User: The target is 2-amino-4-hydroxy-6-hydroxymethyldihydropteridine diphosphokinase.

Target sequence: MFLATTVYLGLGSNLGSRLRNLSAARRRLREKGIRIRRQSRVIETEPWGITDQPRFLNQVVEGEWSGTPRQLLKAAKEVEREGGRTRTRRWGPRVIDVDILLFGDQRIAMGDLVIPHPRITARPFVVQSLEELGLKKSPRSPRLRRDFAATPKRAAR

Starting minibinder: DPDERRFANIFRMYLIERAGYLESIRAAAREGDRELARAYFRQLLEVERDFADERRRFLRRQRAR

Backbone model:
Amino acid sequence: MFLATTVYLGLGSNLGSRLRNLSAARRRLREKGIRIRRQSRVIETEPWGITDQPRFLNQVVEGEWSGTPRQLLKAAKEVEREGGRTRTRRWGPRVIDVDILLFGDQRIAMGDLVIPHPRITARPFVVQSLEELGLKKSPRSPRLRRDFAATPKRAAR
Amino acid sequence: DPDERRFANIFRMYLIERAGYLESIRAAAREGDRELARAYFRQLLEVERDFADERRRFLRRQRAR
């Protein structure tokens, strides 16, 4: 028996049919058992290198997950592989990235699974997408997950 | 120079990632979460290694010209 946990995943693509890659990633995440509840708008951002790589399309999805964080990581890696992700250098182009940004309110430090994801602090548009999905950020610091709490849903819409 | 421009962009992204990891390490340490701080640090070491590799590639290309 596993309780569902609200999770936030970052999706990115700058190679191939970028919108199709994001859509396929969302579909594959659902097939892996992630119940996607909301998704941010898609944002186009500069690649890591300005001139020689296509621009990224990025999106954050909010979903429910009934498994463990390790199982979610496995699912995310499988979605990347199924989307055609090949070996690439850290700052090279990729068909699809799937990052686990947040796993409920948990702090996780298990080898290659570190949550809150370290790239949240390095990418301002990730913070904007999380806020779009109802997570409030501390007025003073855009730093750690404790600065991100679900904005109380308005009682009236 | 295309190679120089590409490396300059990689260096910029490296500095941004490094700054983010350092912030995360410091914040985790302030909250007493030593395991999380160590995890961020180990990932930062991977970033450092990848940047060193990119720097070596760049310097090698400059010498070949």

All structures and binding changes here are computed predictions, not measurements.

What's I10V+E54S likely to do to binding?

Expert: Likely diminish it. The binder's Val10 still touches target Trp91, but Ser54 gives up Glu54's salt bridge to target Arg89 and its packing against Arg89 and Trp91. That loss is the likelier cause, though the mutations aren't separated.

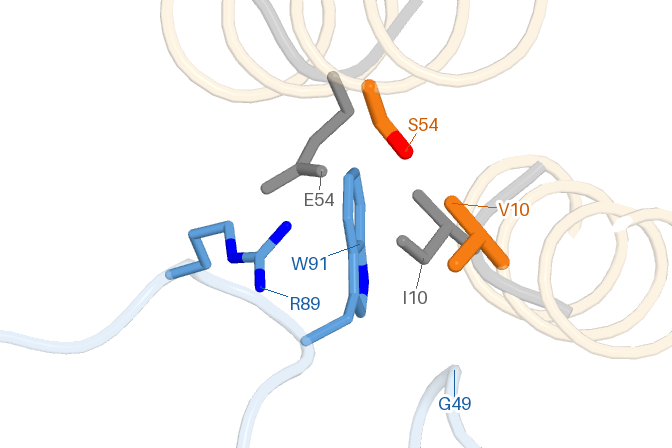
I10V+E54S near target Arg89 and Trp91, with old side chains gray, new ones orange and target residues blue. Each close-up shows one of several predicted models, with close polar atoms joined by dashes; the text goes by what most predictions agree on, which may be fewer bonds.

User: Is A27L something I'd regret ordering, binding-wise?

Expert: Not really; predicted binding is about unchanged. Leucine reaches from the binder's first helix to target Pro142, where alanine had no steady contact, but this apparently adds little. The starting design remains the running best.

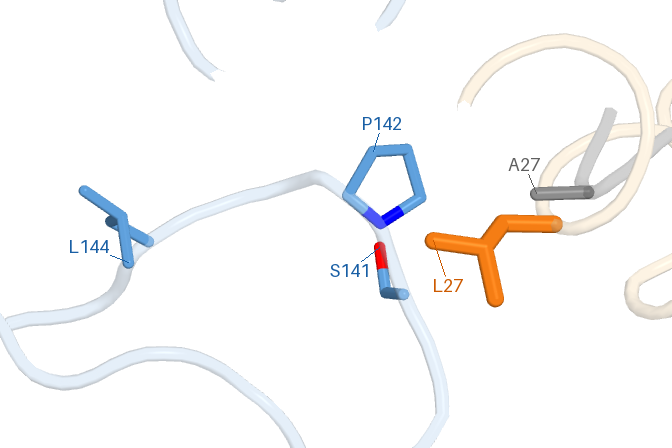
A27L beside target Ser141, Pro142 and Leu144.

User: How would binding shift if the binder took on L36K?

Expert: It would likely weaken sharply, and no reliable bound arrangement emerges. Leu36, on the binder's second helix, rests against target Arg107, so lysine plausibly replaces hydrophobic contact with charge repulsion.

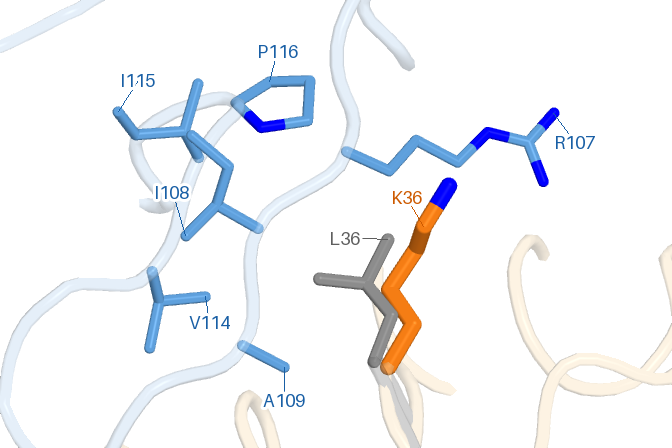
L36K overlaid on the earlier pose, near target Arg107, Ala109 and Val114.

User: What's Y21I+E31Y+Q43Y likely to do?

Expert: Likely very little. The binder's Ile21 only grazes target Pro118, which Tyr21 lay against. Tyr31 trades a salt bridge with target Arg107 for packing against Arg107 and Pro152, while Tyr43 leaves target Val114 for Pro118 and a hydrogen bond to Arg90. Gains and losses may cancel, and none is kept.

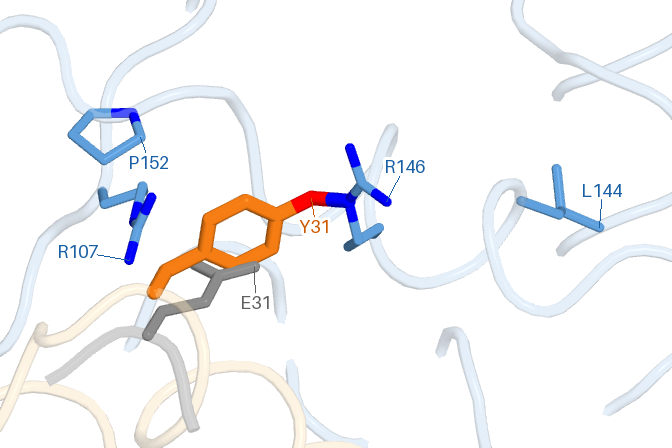
E31Y near target Arg107, Arg146 and Pro152.

User: Would I regret ordering E17D?

Expert: No, it's predicted to improve binding, and it becomes the running best. On the first helix, Asp17 keeps the hydrogen bond to target Trp91 and exchanges packing on that ring for a salt bridge with target Arg123. The shorter side chain seems to position its carboxylate for both partners.

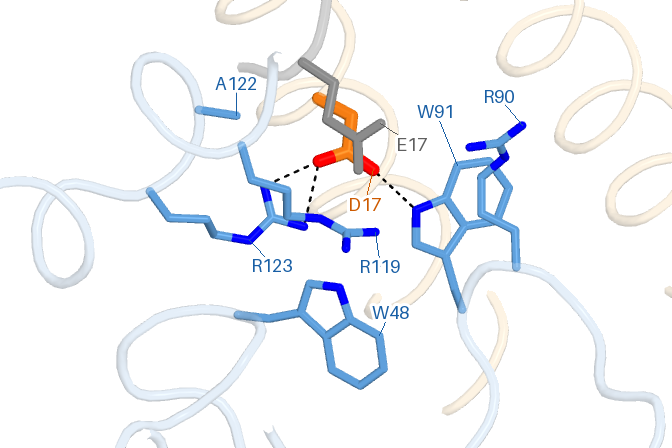
E17D among target Trp48, Trp91 and Arg123.

User: How would binding shift with R12L+L36N added?

Expert: It would likely weaken. The binder's Leu12 touches target Trp48 just as Arg12 did, but Asn36 moves from target Arg107 to Ala109. The binder repositions, losing the bonds from its Asp33 to Arg107 and its Ser24 to target Thr121. A small polar residue may be a poor substitute for Leu36.

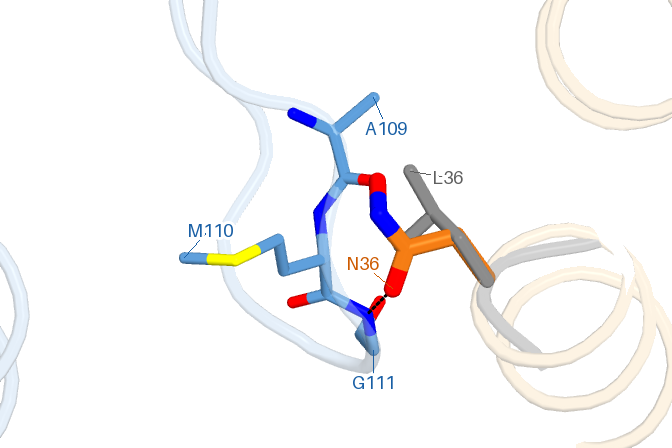
L36N near target Ala109, Met110 and Gly111, with the old binder overlaid on the new pose.

User: What's Q43Y alone likely to do to the running best?

Expert: Likely diminish binding. The binder's Tyr43 keeps glutamine's contact with target Val114, reaches Pro118 and hydrogen-bonds to the Asp112 backbone. These added contacts don't explain the decline.

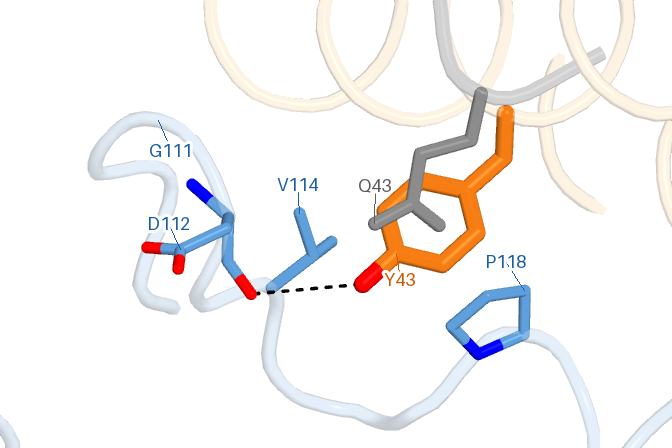
Q43Y beside target Asp112, Val114 and Pro118.

User: Is I16Q+A27L+E31D an order I'd regret?

Expert: No, modelled binding improves, and this mutant is the new running best. The binder's Asp31 retains the salt bridge to target Arg107 and now packs against it too. Gln16 only brushes the target, and Leu27 has no steady partner. A snugger acid at 31 could explain the gain, but no mutant isolates it.

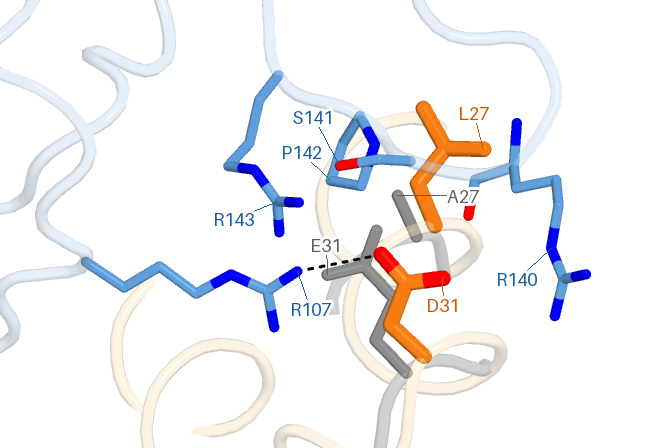
E31D and A27L near target Arg107, Pro142 and Arg143.

User: How would binding respond to E23D+A28I+D31N?

Expert: It would probably fall steeply. The binder's neutral Asn31 lets go of target Arg107, the shorter Asp23 no longer reaches target Thr121, and Ile28 finds no partner. The binder also shifts position, perhaps because both of those first-helix holds are gone.

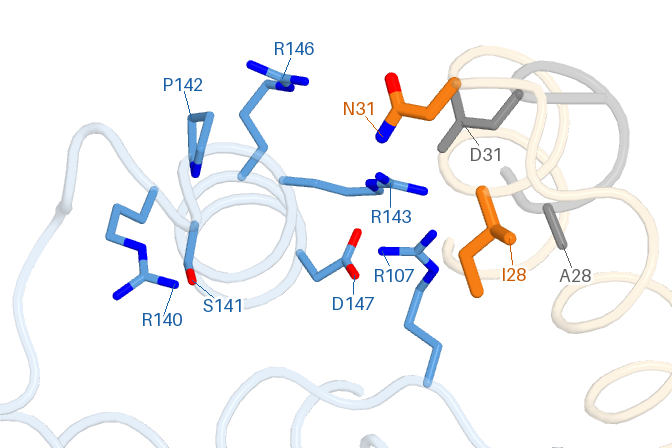
D31N and A28I near target Arg107, Arg143 and Arg146.

User: What's D33E+L36K+F51W likely to do?

Expert: Likely diminish binding greatly, with no dependable placement of the binder. Beforehand, its loop residue Asp33 and its Leu36 engage target Arg107, and its Phe51 touches target Trp91. L36K was similarly damaging alone, so this says little about the other mutations.

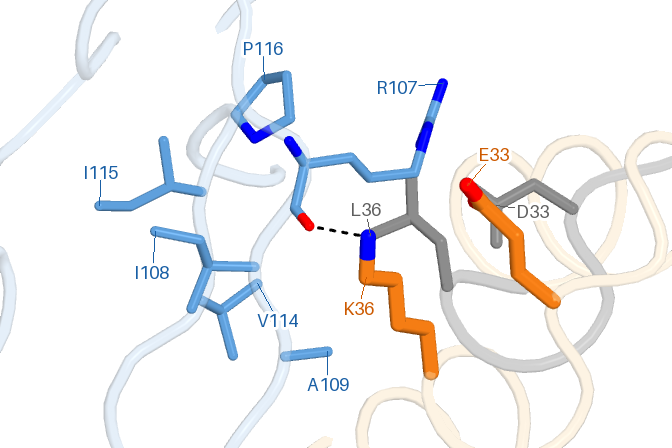
L36K and D33E near target Arg107, Ala109 and Val114.

User: Would I regret ordering G20F+V47L?

Expert: Probably; predicted binding gets much worse. The binder's Gly20 sits close enough for a backbone hydrogen bond to target Thr121, whereas Phe20 meets Pro118 instead. Leu47 keeps valine's contacts with target Arg90 and Trp91. The binder moves and its Asp17 loses both Trp91 and Arg123, suggesting that the new ring pries the first helix away.

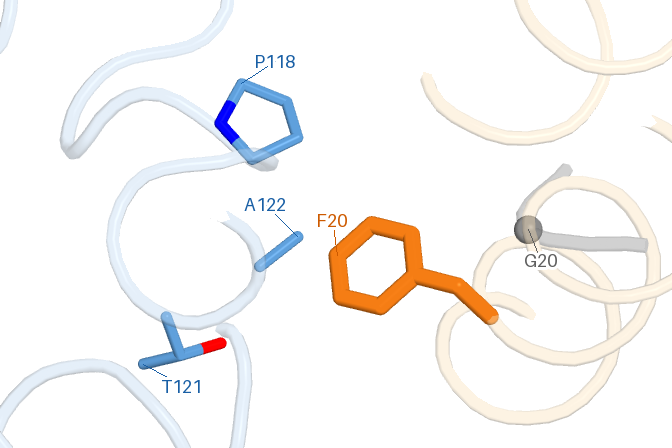
G20F beside target Pro118, Thr121 and Ala122.

User: How would binding shift with Q16S+E46R+R57Y?

Expert: It would likely weaken. The binder's Ser16 gains a hydrogen bond to the backbone of target Ala122, but Tyr57 only skims target Arg89, which Arg57 packed against despite their like charges. Arg46 brings positive charge near target Arg90, and binder Asp31 loses its salt bridge to Arg107. The blame can't be assigned to one mutation.

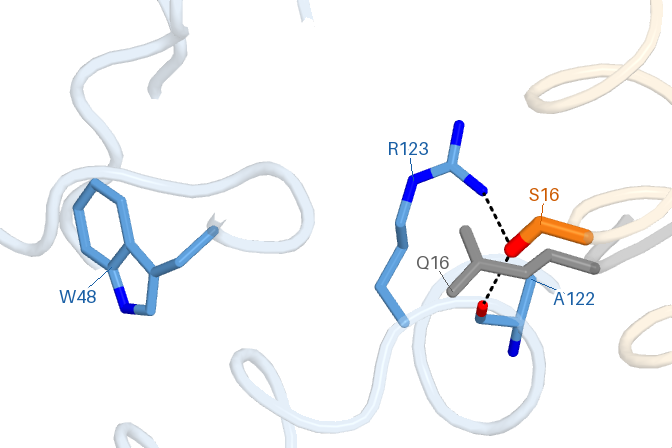
Q16S near target Trp48, Ala122 and Arg123.

User: What's E23R+S24M likely to do?

Expert: Likely enhance binding, making this the running best. The binder's Met24 trades serine's hydrogen bond to target Thr121 for packing across Pro116, Pro118, Thr121 and Phe148, a largely nonpolar patch that should suit a flexible hydrophobic chain. Arg23 still touches Thr121 and adds a hydrogen bond to the backbone of target Asp147. Binder Leu27 and Arg30 now engage Asp147 too. The mutations share the credit.

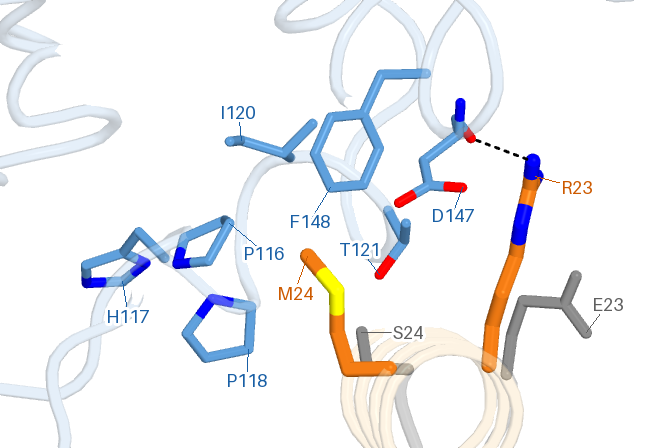
S24M and E23R among target Pro116, Pro118, Thr121, Asp147 and Phe148.

User: Is I10V+D17L+R30L something I'd regret?

Expert: Probably; computed binding drops a lot. The binder's Val10 stays on target Trp91, but leucine can supply neither Asp17's bonds to Trp91 and Arg123 nor Arg30's salt bridge to target Asp147. Losing polar anchors at both sites probably accounts for it.

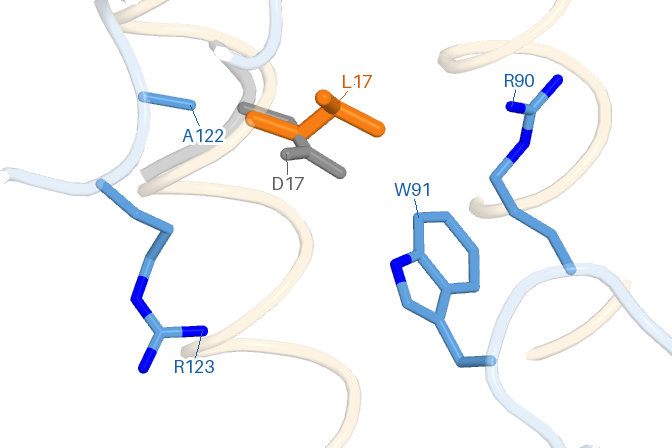
D17L near target Arg90, Trp91 and Arg123.

User: How would binding shift with D31E+E35K?

Expert: It would likely weaken. In the running best, Asp31 bridges target Arg107 and Arg146, while Glu31 keeps only Arg146. The binder's Lys35 gains packing on target Ala109 but adds positive charge near an arginine-rich area. Either mutation could be responsible.

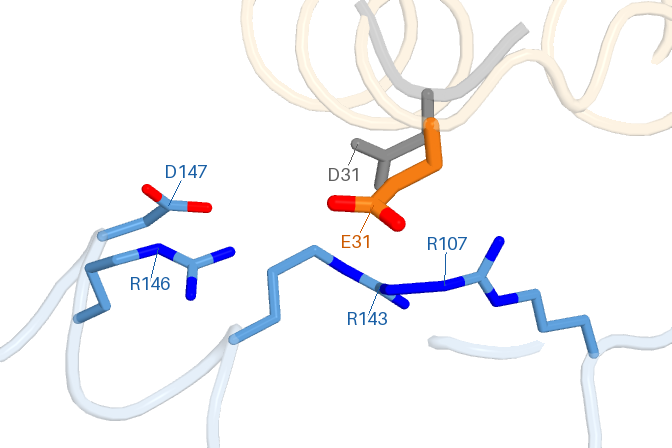
D31E among target Arg107, Arg143, Arg146 and Asp147.

User: What's V47Y likely to do?

Expert: Likely diminish binding. On the second helix, Tyr47 keeps valine's packing on target Arg90 and Trp91 and hydrogen-bonds to Trp91. However, binder Tyr14 loses its contact with that tryptophan and Asp17 its hydrogen bond to it, so the larger ring seems to disturb its neighbours.

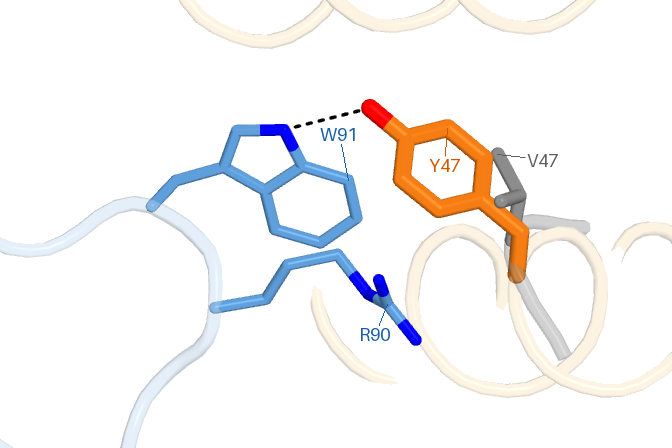
V47Y beside target Arg90 and Trp91.

User: Would I regret ordering M13L+M24Y+Y40L?

Expert: Probably; binding is expected to get much worse. The binder's Leu13 still touches target Trp91. Leu40 stays on target Val114 but lacks Tyr40's hydroxyl for bonding to the Pro116 backbone. Tyr24 takes up that bond yet loses methionine's contact with target Phe148. Binder Arg23 and Asp31 also lose contacts, so this region may fit less well overall.

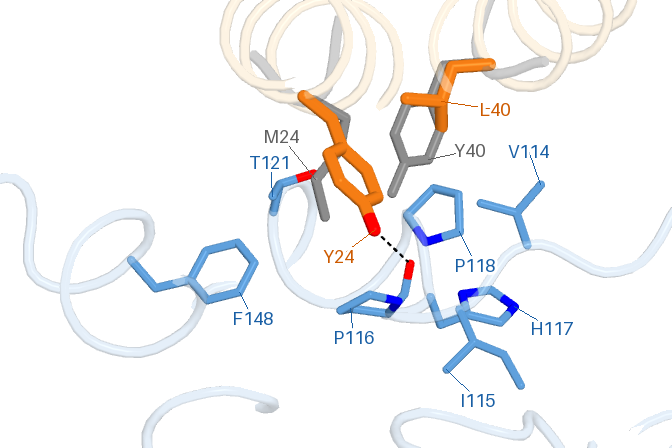
M24Y and Y40L near target Val114, Pro116, Pro118 and Phe148.

User: How would binding shift with E54K?

Expert: It would likely weaken greatly. Lysine loses Glu54's salt bridge to target Arg89 and its packing on Arg89 and Trp91, and binder Ile10 and Met13 also come off Trp91. Together with the earlier serine mutant, this suggests the acid helps hold that target loop, while a positive charge may repel it.

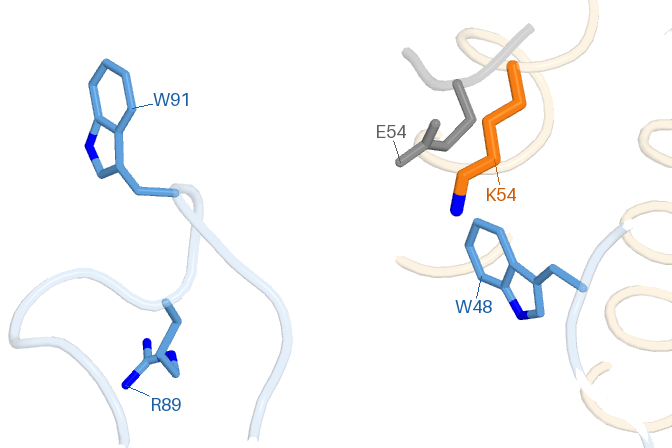
E54K near target Trp48, Arg89 and Trp91.

User: Which design comes out best overall?

Expert: The one carrying I16Q+E17D+E23R+S24M+A27L+E31D. It is predicted to bind far better than the starting design, and its interface is modelled with confidence.

Final sequence: DPDERRFANIFRMYLQDRAGYLRMIRLAARDGDRELARAYFRQLLEVERDFADERRRFLRRQRAR

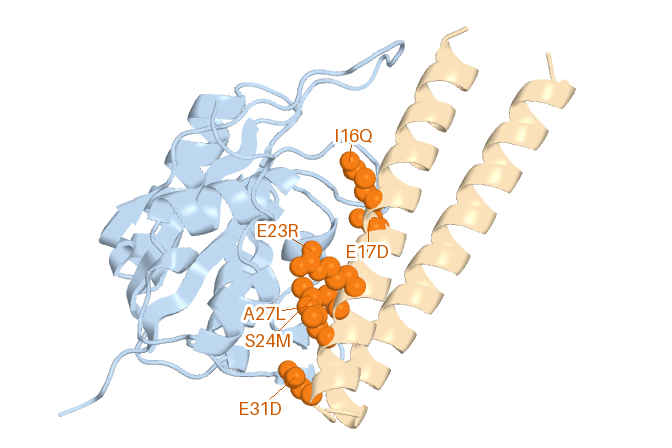
The final complex, with the target pale blue, the binder pale orange and side chains that differ from the start as orange spheres.

User: What does this target want from a binder?

Expert: The predictions favor surrounding target Trp91 with binder Ile10, Met13, Tyr14, Val47 and Phe51, and offering acids to the target's arginines: Asp17 for Arg123, Asp50 for Arg90, Glu54 for Arg89, and Asp31 and Asp33 for Arg107. Aspartate beats glutamate at 17 and perhaps at 31.

Around target Pro116 through Thr121, they favor a close-fitting glycine at binder position 20, a flexible hydrophobic methionine at 24 and a hydrogen-bonding tyrosine at 40, with binder Arg23 and Arg30 reaching target Asp147. Much of that evidence comes from combined mutations.

They argue against lysine at binder positions 36 and 54, tyrosine at 43 or 47, and probably bulk at 20 or removal of the paired acids. An extra contact brings no reliable predicted gain, especially when it displaces existing ones.